# Changing a minibinder against a bacterial DUF3795 protein

The target was a bacterial protein containing a DUF3795 domain, paired here with an 82-residue minibinder.

Target sequence: MFKENMIAPCGLNCGICHETLRKENPCTGCLGPNETKSDYCANHCKISVCDIRQTLPDRFCDQCPQFPCSEMTDKEIWYANTYPMVESLMGNLALIRKEGMEKFLQLEAERWGCPCGGTICVHTGICSGCGKEYTIRKHKE

Starting binder: MSEIEEFFRRLRRENPDQARRFEEFVRNYRSLDSEGIRRGIEEFLESLPEEDREFLLSLGSNEYQGAWYLYIFGYNYYYDDR

In silico complex, binder last:
């Protein structure tokens, strides 16, 4: 089950990241301590160190007057185009605003849960429990 | 989202060339790099009549943000099961 504090300021659900799903010393999310984070998350993610973000009312980037800045749109495009599971960070933020955090977390559990009880990793498409490979489903053309 | 579908139906009726170009842009999202996607969104925004720009403000707090959400929701409408 995903928790609210696993949702990053950029809209990423850290609960589906391979760093939080690894068995050894798992990451505790973007908002957690740096010791278990990847090098990118701890040292290079410009959203995590953004001064404007740190002044926002609820930590989420869509509250920034500059949203979506180039850092946000770069990350959005990266997640849309790079991994076998397509994900929209800006779409997550919009859904949180529309439905609320509790409903968003329920929908995430439905979307990223595997029947075996494991979690489908956004970066690999592989279930953390049973190893089943998933691919994005597309609408018929 | 029925609001998104209604917007595209109206756009197809009133500006079919623009609607066709945007739908093709959304359909081909993986063939473009980040510069291409940003440029496509900006060109779409620049080509909209003022009355259609009001719909973008129902999606976002400014027209650029609304255009990004229209792209994202358009992609979800055509190519994602979310």
């Amino acid at each position: 089950m995903f928790k609210e504090n696993m949702i990053a300021p950029c809209g990423l659900n850290c609960g589906i990241c391979h760093e939080t799903l690894r068995k050894e010393n798992p990451c505790t999310g973007c908002l957690g301590p740096n010791e278990t984070k990847s090098d990118y998350c701890a040292n290079h993610c410009k959203i995590s160190v953004c001064d404007i973000r740190q002044t926002l009312p609820d930590r989420f980037c869509d509250q920034c007057p500059q949203f979506p800045c180039s850092e946000m749109t770069d990350k959005e495009i990266w997640y849309a185009n790079t991994y076998p599971m397509v994900e929209s960070l800006m779409g997550n933020l919009a859904l949180i605003r529309k439905e609320g955090m509790e409903k968003f977390l329920q929908l995430e559990a439905e979307r990223w849960g595997c029947p075996c009880g494991g979690t489908i990793c956004v970066h690999t498409g592989i279930c953390s429990g049973c190893g089943k490979e998933y691919t994005i489903r597309k609408h018929k053309e | 989202m029925s609001e998104i579908e209604e917007f595209f139906r109206r756009l197809r009726r009133e500006n079919p060339d623009q609607a066709r170009r945007f739908e093709e842009f959304v359909r081909n999202y993986r063939s473009l790099d980040s510069e291409g996607i940003r440029r496509g969104i900006e060109e779409f925004l620049e080509s909209l009549p003022e009355e259609d720009r009001e719909f973008l403000l129902s999606l976002g707090s400014n027209e650029y943000q609304g255009a990004w959400y229209l792209y994202i929701f358009g992609y979800n409408y055509y190519y994602d099961d979310r």

The target's site combined a helical stretch (Thr73, Asp74, Glu76, Ile77, Ala80), nearby hydrophobic residues (Phe67, Pro68, Val86, Met90, Ala94) and the C-terminal tail around His139. The binder approached mainly through helices 3 and 5.

All structures and binding effects here came from computation, not experiment. Each variant was made from, and compared with, the best binder so far, called the template.

## Arginine in place of Tyr75, tyrosine in place of Asp80

As a result of these two changes, predicted affinity increased. On helix 5, Tyr75 had rested against target Val86, whereas arginine formed a salt bridge with target Glu76. Loop position 80 gave up a backbone hydrogen bond to target His139, and its new tyrosine took over the packing on Val86 and hydrogen-bonded to that residue's backbone.

The pair seemingly added a charge match while keeping Val86 covered, though this comparison could not divide the credit. This variant became the template.

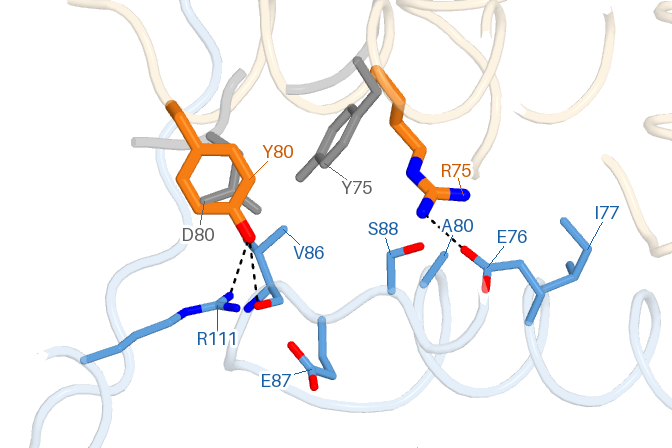
Arginine for Tyr75 and tyrosine for Asp80, with old side chains gray, new ones orange and target residues, including Glu76 and Val86, blue. In every panel, a dashed line is a polar contact in that particular model; the text counts only contacts that most of the models share.

## Histidine in place of Arg27, glutamine in place of Arg75

This variant's modelled grip on the target loosened sharply, and no reliable bound arrangement emerged. Arg27, on helix 2, had had no steady partner, while Arg75 had paired with target Glu76. Neutral glutamine cannot form that salt bridge, a plausible cause, although the histidine may also have contributed.

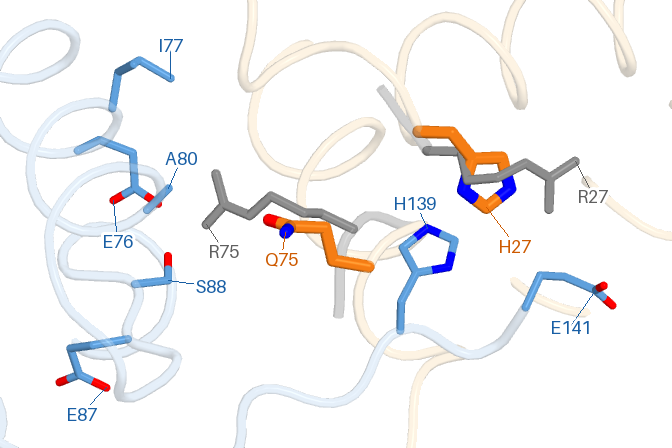
Histidine for Arg27 and glutamine for Arg75, overlaid on the template's pose, with target Glu76, His139 and Glu141.

## Glutamate in place of Tyr80

Engagement with the target was predicted to remain about steady. Glutamate lost the tyrosine's packing and hydrogen bond at target Val86 and only grazed target Ile136 and Arg137. Those tyrosine contacts therefore looked dispensable, but with no clear gain, the template kept Tyr80.

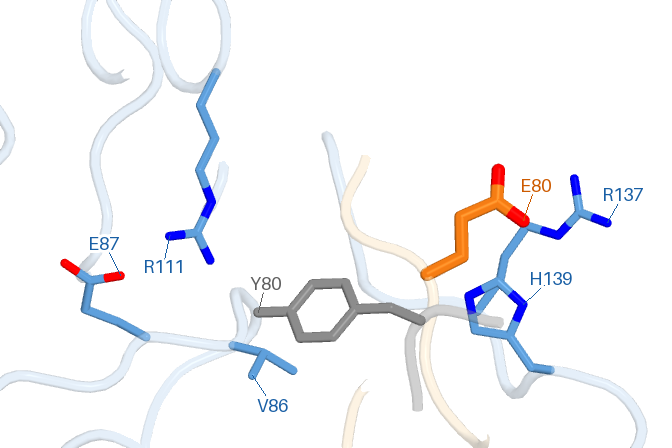
Glutamate for Tyr80, with target Val86, Arg137 and His139.

## Phenylalanine in place of Arg38, serine in place of Tyr80

Relative to the template, computed binding deteriorated greatly, leaving the binder's placement uncertain. On helix 3, Arg38 had hydrogen-bonded to target Thr73 and formed a salt bridge with target Asp74, and a phenyl ring can replace neither. Serine also lacked the ring that had covered target Val86. Position 80 had tolerated glutamate, making the arginine's loss the likelier cause.

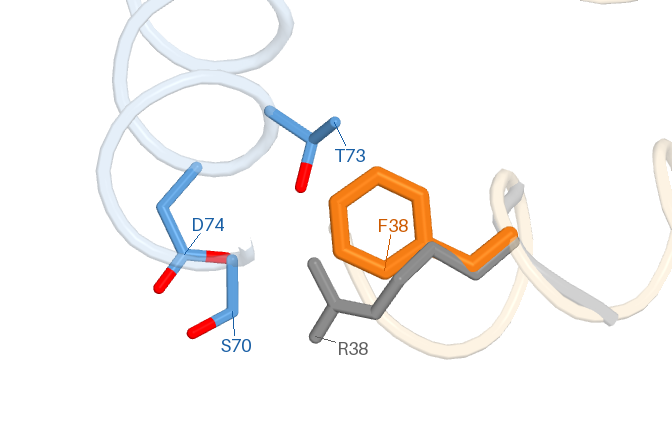
Phenylalanine for Arg38, overlaid on the template's pose, with target Thr73 and Asp74.

## Leucine in place of both Arg38 and Trp68

The thing to know about this pair is that it greatly weakened the predicted interaction. Trp68, on helix 5, had spanned target Pro68, Thr73, Ile77 and Met90. Leucine was probably too small to cover that surface, and at position 38 it offered no partner for target Asp74. Without a dependable structure, both explanations stayed tentative.

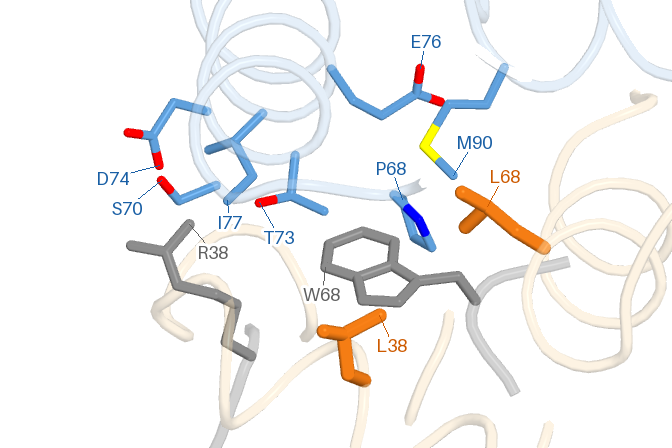
Leucines for Arg38 and Trp68, with target Pro68, Asp74, Ile77 and Met90.

## Glutamate in place of Arg27, tyrosine in place of Ile72

With these changes, expected affinity fell steeply and no convincing complex formed. Ile72, on helix 5, had fitted against target Glu76 and Met90, where a larger ring may have caused crowding. The charge reversal at position 27 could also have mattered, despite that arginine's lack of steady contacts.

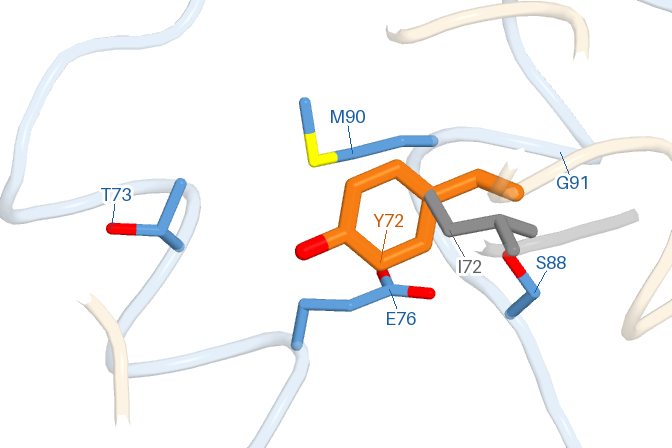
Tyrosine for Ile72, with target Glu76 and Met90.

## Tryptophan in place of Gln65

The variant's predicted grip became far looser, and its position was unresolved. Gln65, on helix 5, had lain against target Phe67 and Pro68 while hydrogen-bonding to the Phe67 backbone. Tryptophan offered more hydrophobic surface, but probably could not reproduce that geometry.

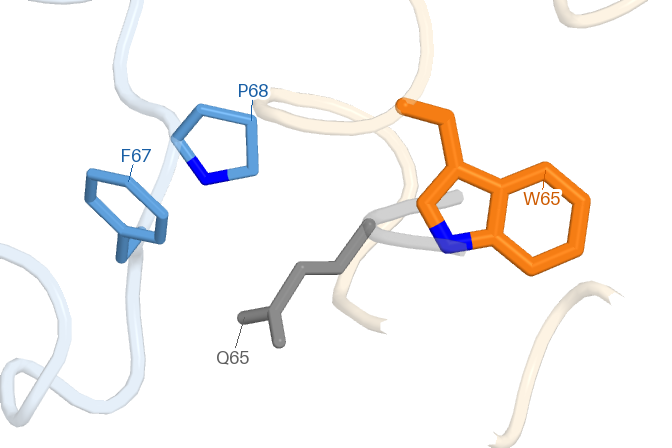
Tryptophan for Gln65, overlaid on the template's pose, with target Phe67 and Pro68.

## Phenylalanine in place of Asn62

Modelled engagement faded markedly, with no trustworthy bound structure. Loop residue Asn62 had only brushed target Phe67, so its contacts did not explain the loss. Asparagine often supports turns and helix starts, making an effect on the binder's own shape possible.

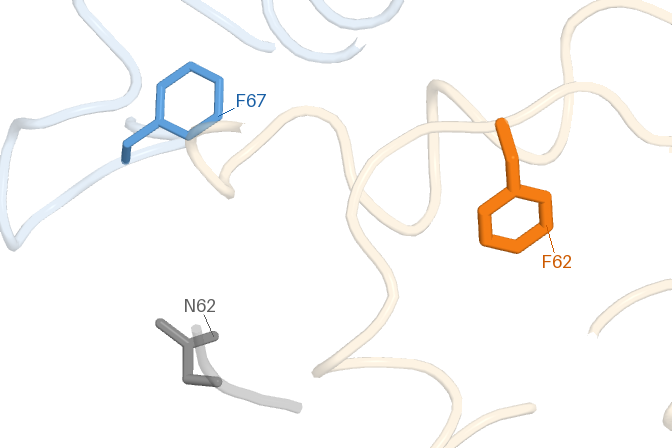
Phenylalanine for Asn62, overlaid on the template's pose, with target Phe67.

## Glutamine in place of Arg30, phenylalanine in place of Gln65

Against the template, predicted binding deteriorated severely, and the binder could not be placed reliably. Loop residue Arg30 had hydrogen-bonded to the backbone of target Ala80 and leaned on target Asn81. Glutamine may have been too short to do likewise, while phenylalanine could not supply Gln65's hydrogen bond. Either change could have been responsible.

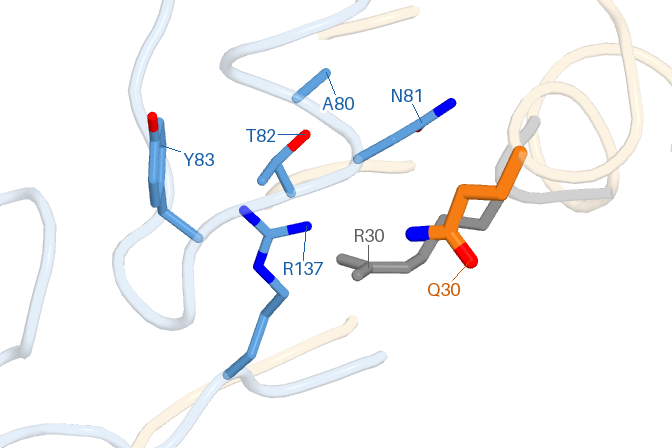
Glutamine for Arg30, overlaid on the template's pose, with target Ala80 and Asn81.

## Isoleucine in place of Gln65

This change greatly weakened the computed interaction and left the complex ill-defined. Like tryptophan and phenylalanine, isoleucine lacked the flexible amide that had reached the backbone of target Phe67. The pattern suggested that this polar contact mattered despite its hydrophobic surroundings.

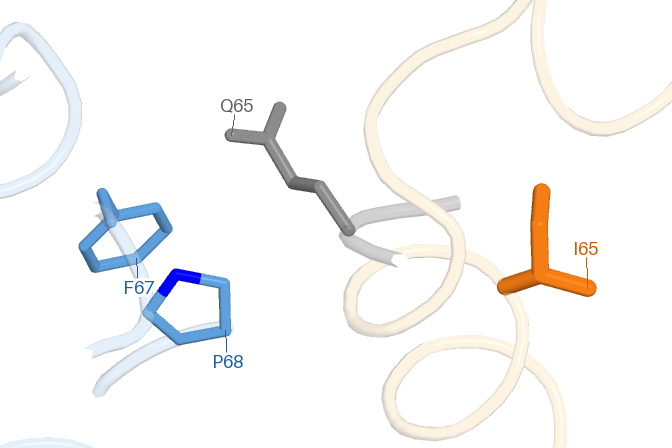
Isoleucine for Gln65, overlaid on the template's pose, with target Phe67 and Pro68.

## Valine in place of Ser34, glutamate in place of Trp68

As a result of this pair, predicted affinity dropped sharply, with no settled binding mode. In the template, Ser34 on helix 3 hydrogen-bonded to target Asp74, which valine's side chain cannot do. Glutamate put a charge where tryptophan had covered target Pro68, Ile77 and Met90. Both plausibly hurt.

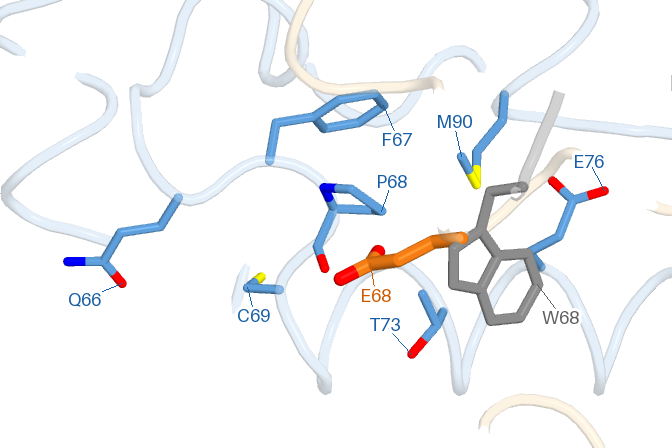
Glutamate for Trp68, overlaid on the template's pose, with target Pro68, Thr73 and Met90.

## Histidine in place of Tyr69

The modelled grip slackened greatly, and the bound geometry became uncertain. Tyr69, on helix 5, had covered target Met90 and Ala94. Histidine's smaller, more polar ring was probably a poor match for that nonpolar patch.

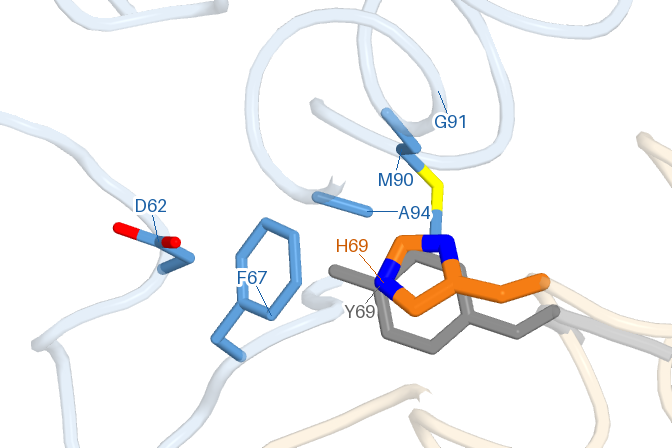
Histidine for Tyr69, with target Met90 and Ala94.

## Tryptophan in place of Ile37, methionine in place of Asn62

Engagement was predicted to fade substantially, and no credible arrangement appeared. Ile37, on helix 3, had sat against target Ile77, where tryptophan may have been too bulky. However, replacing Asn62 alone had already been costly, so the tryptophan could not take all the blame.

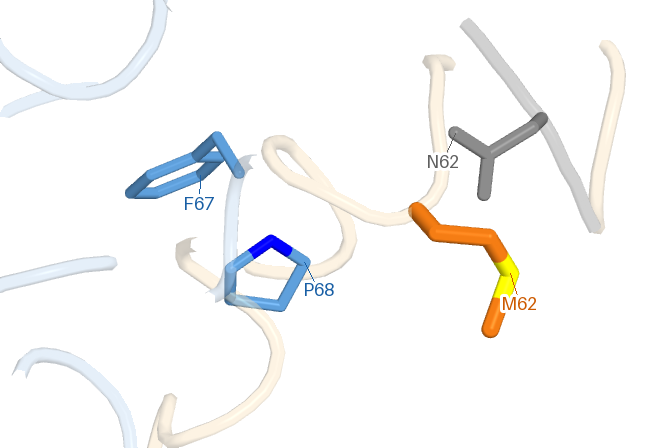
Methionine for Asn62, overlaid on the template's pose, with target Phe67 and Pro68.

## Lysine in place of Trp68

Compared with the template, computed binding was far worse, with no dependable placement. A slender, charged lysine presumably could not replace the broad ring across target Pro68, Thr73, Ile77 and Met90. Unlike the leucine and glutamate variants, this one isolated position 68, directly supporting the tryptophan's importance.

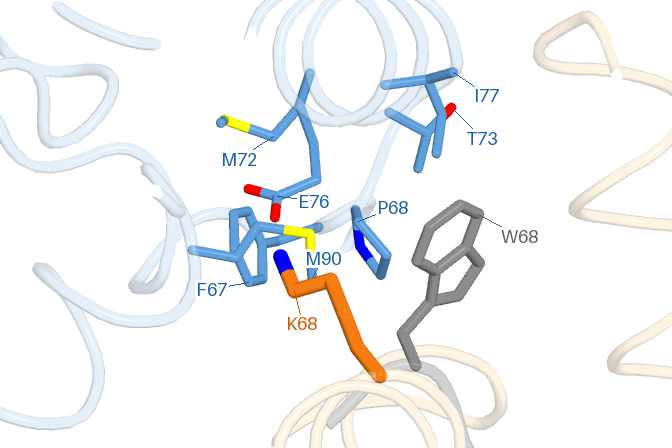
Lysine for Trp68, with target Pro68, Thr73, Ile77 and Met90.

## Tyrosine in place of Arg75, glutamate in place of Tyr80

The main point about this pair is that it weakened the predicted interaction considerably. Tyr75 met target Val86 and hydrogen-bonded to the backbone of target Ala80, while Glu80 lay against target Arg137 and bonded to it backbone to backbone. The salt bridge to target Glu76 disappeared, as did binder Gln65's hydrogen bond.

Since Glu80 alone had been roughly neutral, the loss pointed to position 75. The tyrosine's contacts apparently could not make up for the arginine's charge pairing.

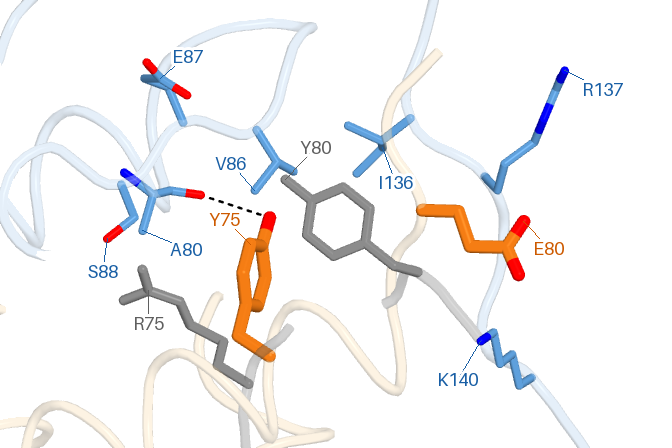
Tyrosine for Arg75 and glutamate for Tyr80, with target Ala80, Val86 and Arg137.

## Alanine in place of Arg38

Following this change, expected affinity decreased steeply and the binder had no well-defined position. Alanine removed the charged group that had engaged target Thr73 and Asp74. Phenylalanine and leucine had lacked it too, suggesting a common cause.

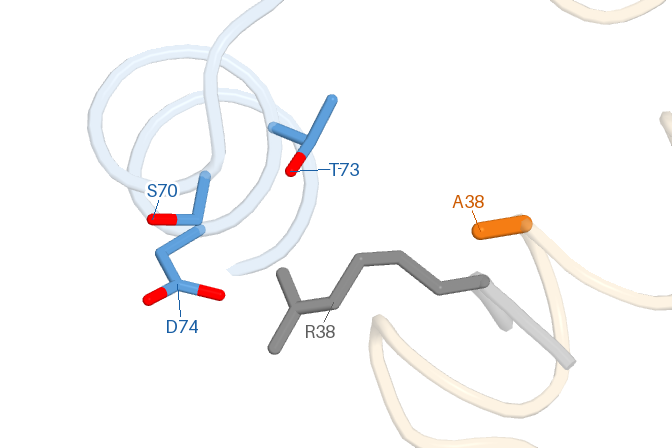
Alanine for Arg38, with target Thr73 and Asp74.

## Arginine in place of Ser34

This variant's computed grip loosened drastically, without a reliable complex. Arginine could in principle have paired with target Asp74, the serine's partner. Its length, or repulsion from binder Arg38 one helical turn away, may have outweighed that attraction.

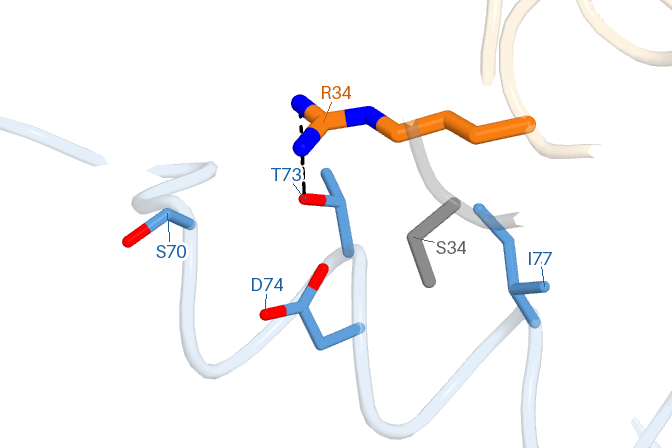
Arginine for Ser34, with target Asp74 and Ile77.

## Valine in place of Ile37

Predicted engagement intensified greatly. Valine, one carbon smaller, kept the contact with target Ile77. Elsewhere, binder Ser34 regained packing against Ile77, binder Tyr78 formed a backbone-to-backbone hydrogen bond with target His139, and binder Tyr79 met target Ile136. Binder Tyr29 lost its contact with target Asn81.

The smaller side chain may have let the binder settle better against both helix and tail, although the local contact alone did not explain the gain. The change was kept.

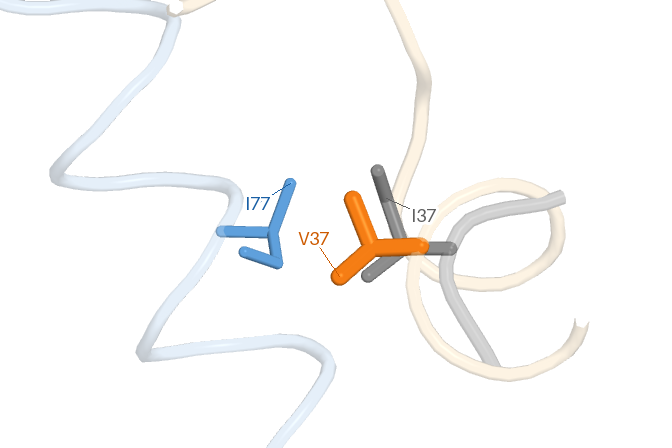
Valine for Ile37, with target Ile77.

## The resulting binder

The Val37 variant, also carrying Arg75 and Tyr80, was the best overall. It was predicted to bind far better than the starting design, with a confidently modelled interface.

Final sequence: MSEIEEFFRRLRRENPDQARRFEEFVRNYRSLDSEGVRRGIEEFLESLPEEDREFLLSLGSNEYQGAWYLYIFGRNYYYYDR

In this model, binder Tyr80 lay along target residues 137 to 139, and binder Arg27 and Asp81 formed salt bridges with target Glu141 and Arg111, respectively. Binder Arg38 was no longer among the contacts, leaving its final role uncertain.

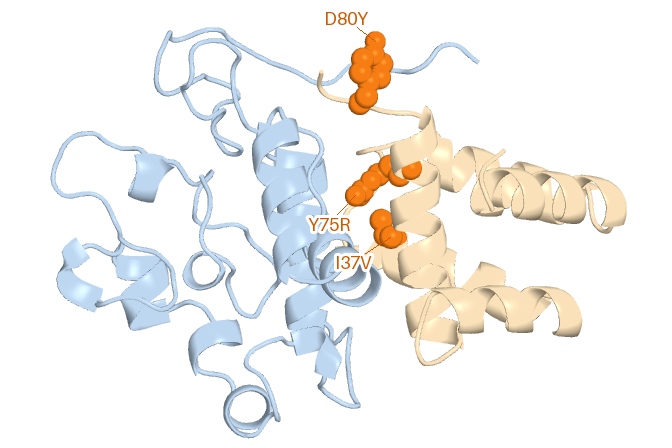
The final complex, with the target pale blue, the binder pale orange, and binder Val37, Arg75 and Tyr80 as orange spheres.

## What this target wants

The predictions favored a hydrophobic face on binder helix 5: broad Trp68 across target Pro68, Ile77 and Met90, Tyr69 over target Met90 and Ala94, and, less certainly, aliphatic Ile72. At binder position 37, they preferred a compact valine against target Ile77.

Around that core, they favored specific polar partners on the binder: Arg75 for target Glu76, Gln65 for the backbone of target Phe67, and small Ser34 for target Asp74. Arg38 was also worth keeping, since every variant lacking it fared much worse. Position 80 was more forgiving, accepting tyrosine or glutamate.

The predictions argued against charge at binder position 68, hydrophobic replacements at 38, 62 or 65, and bulk at 34 and possibly 37 or 72.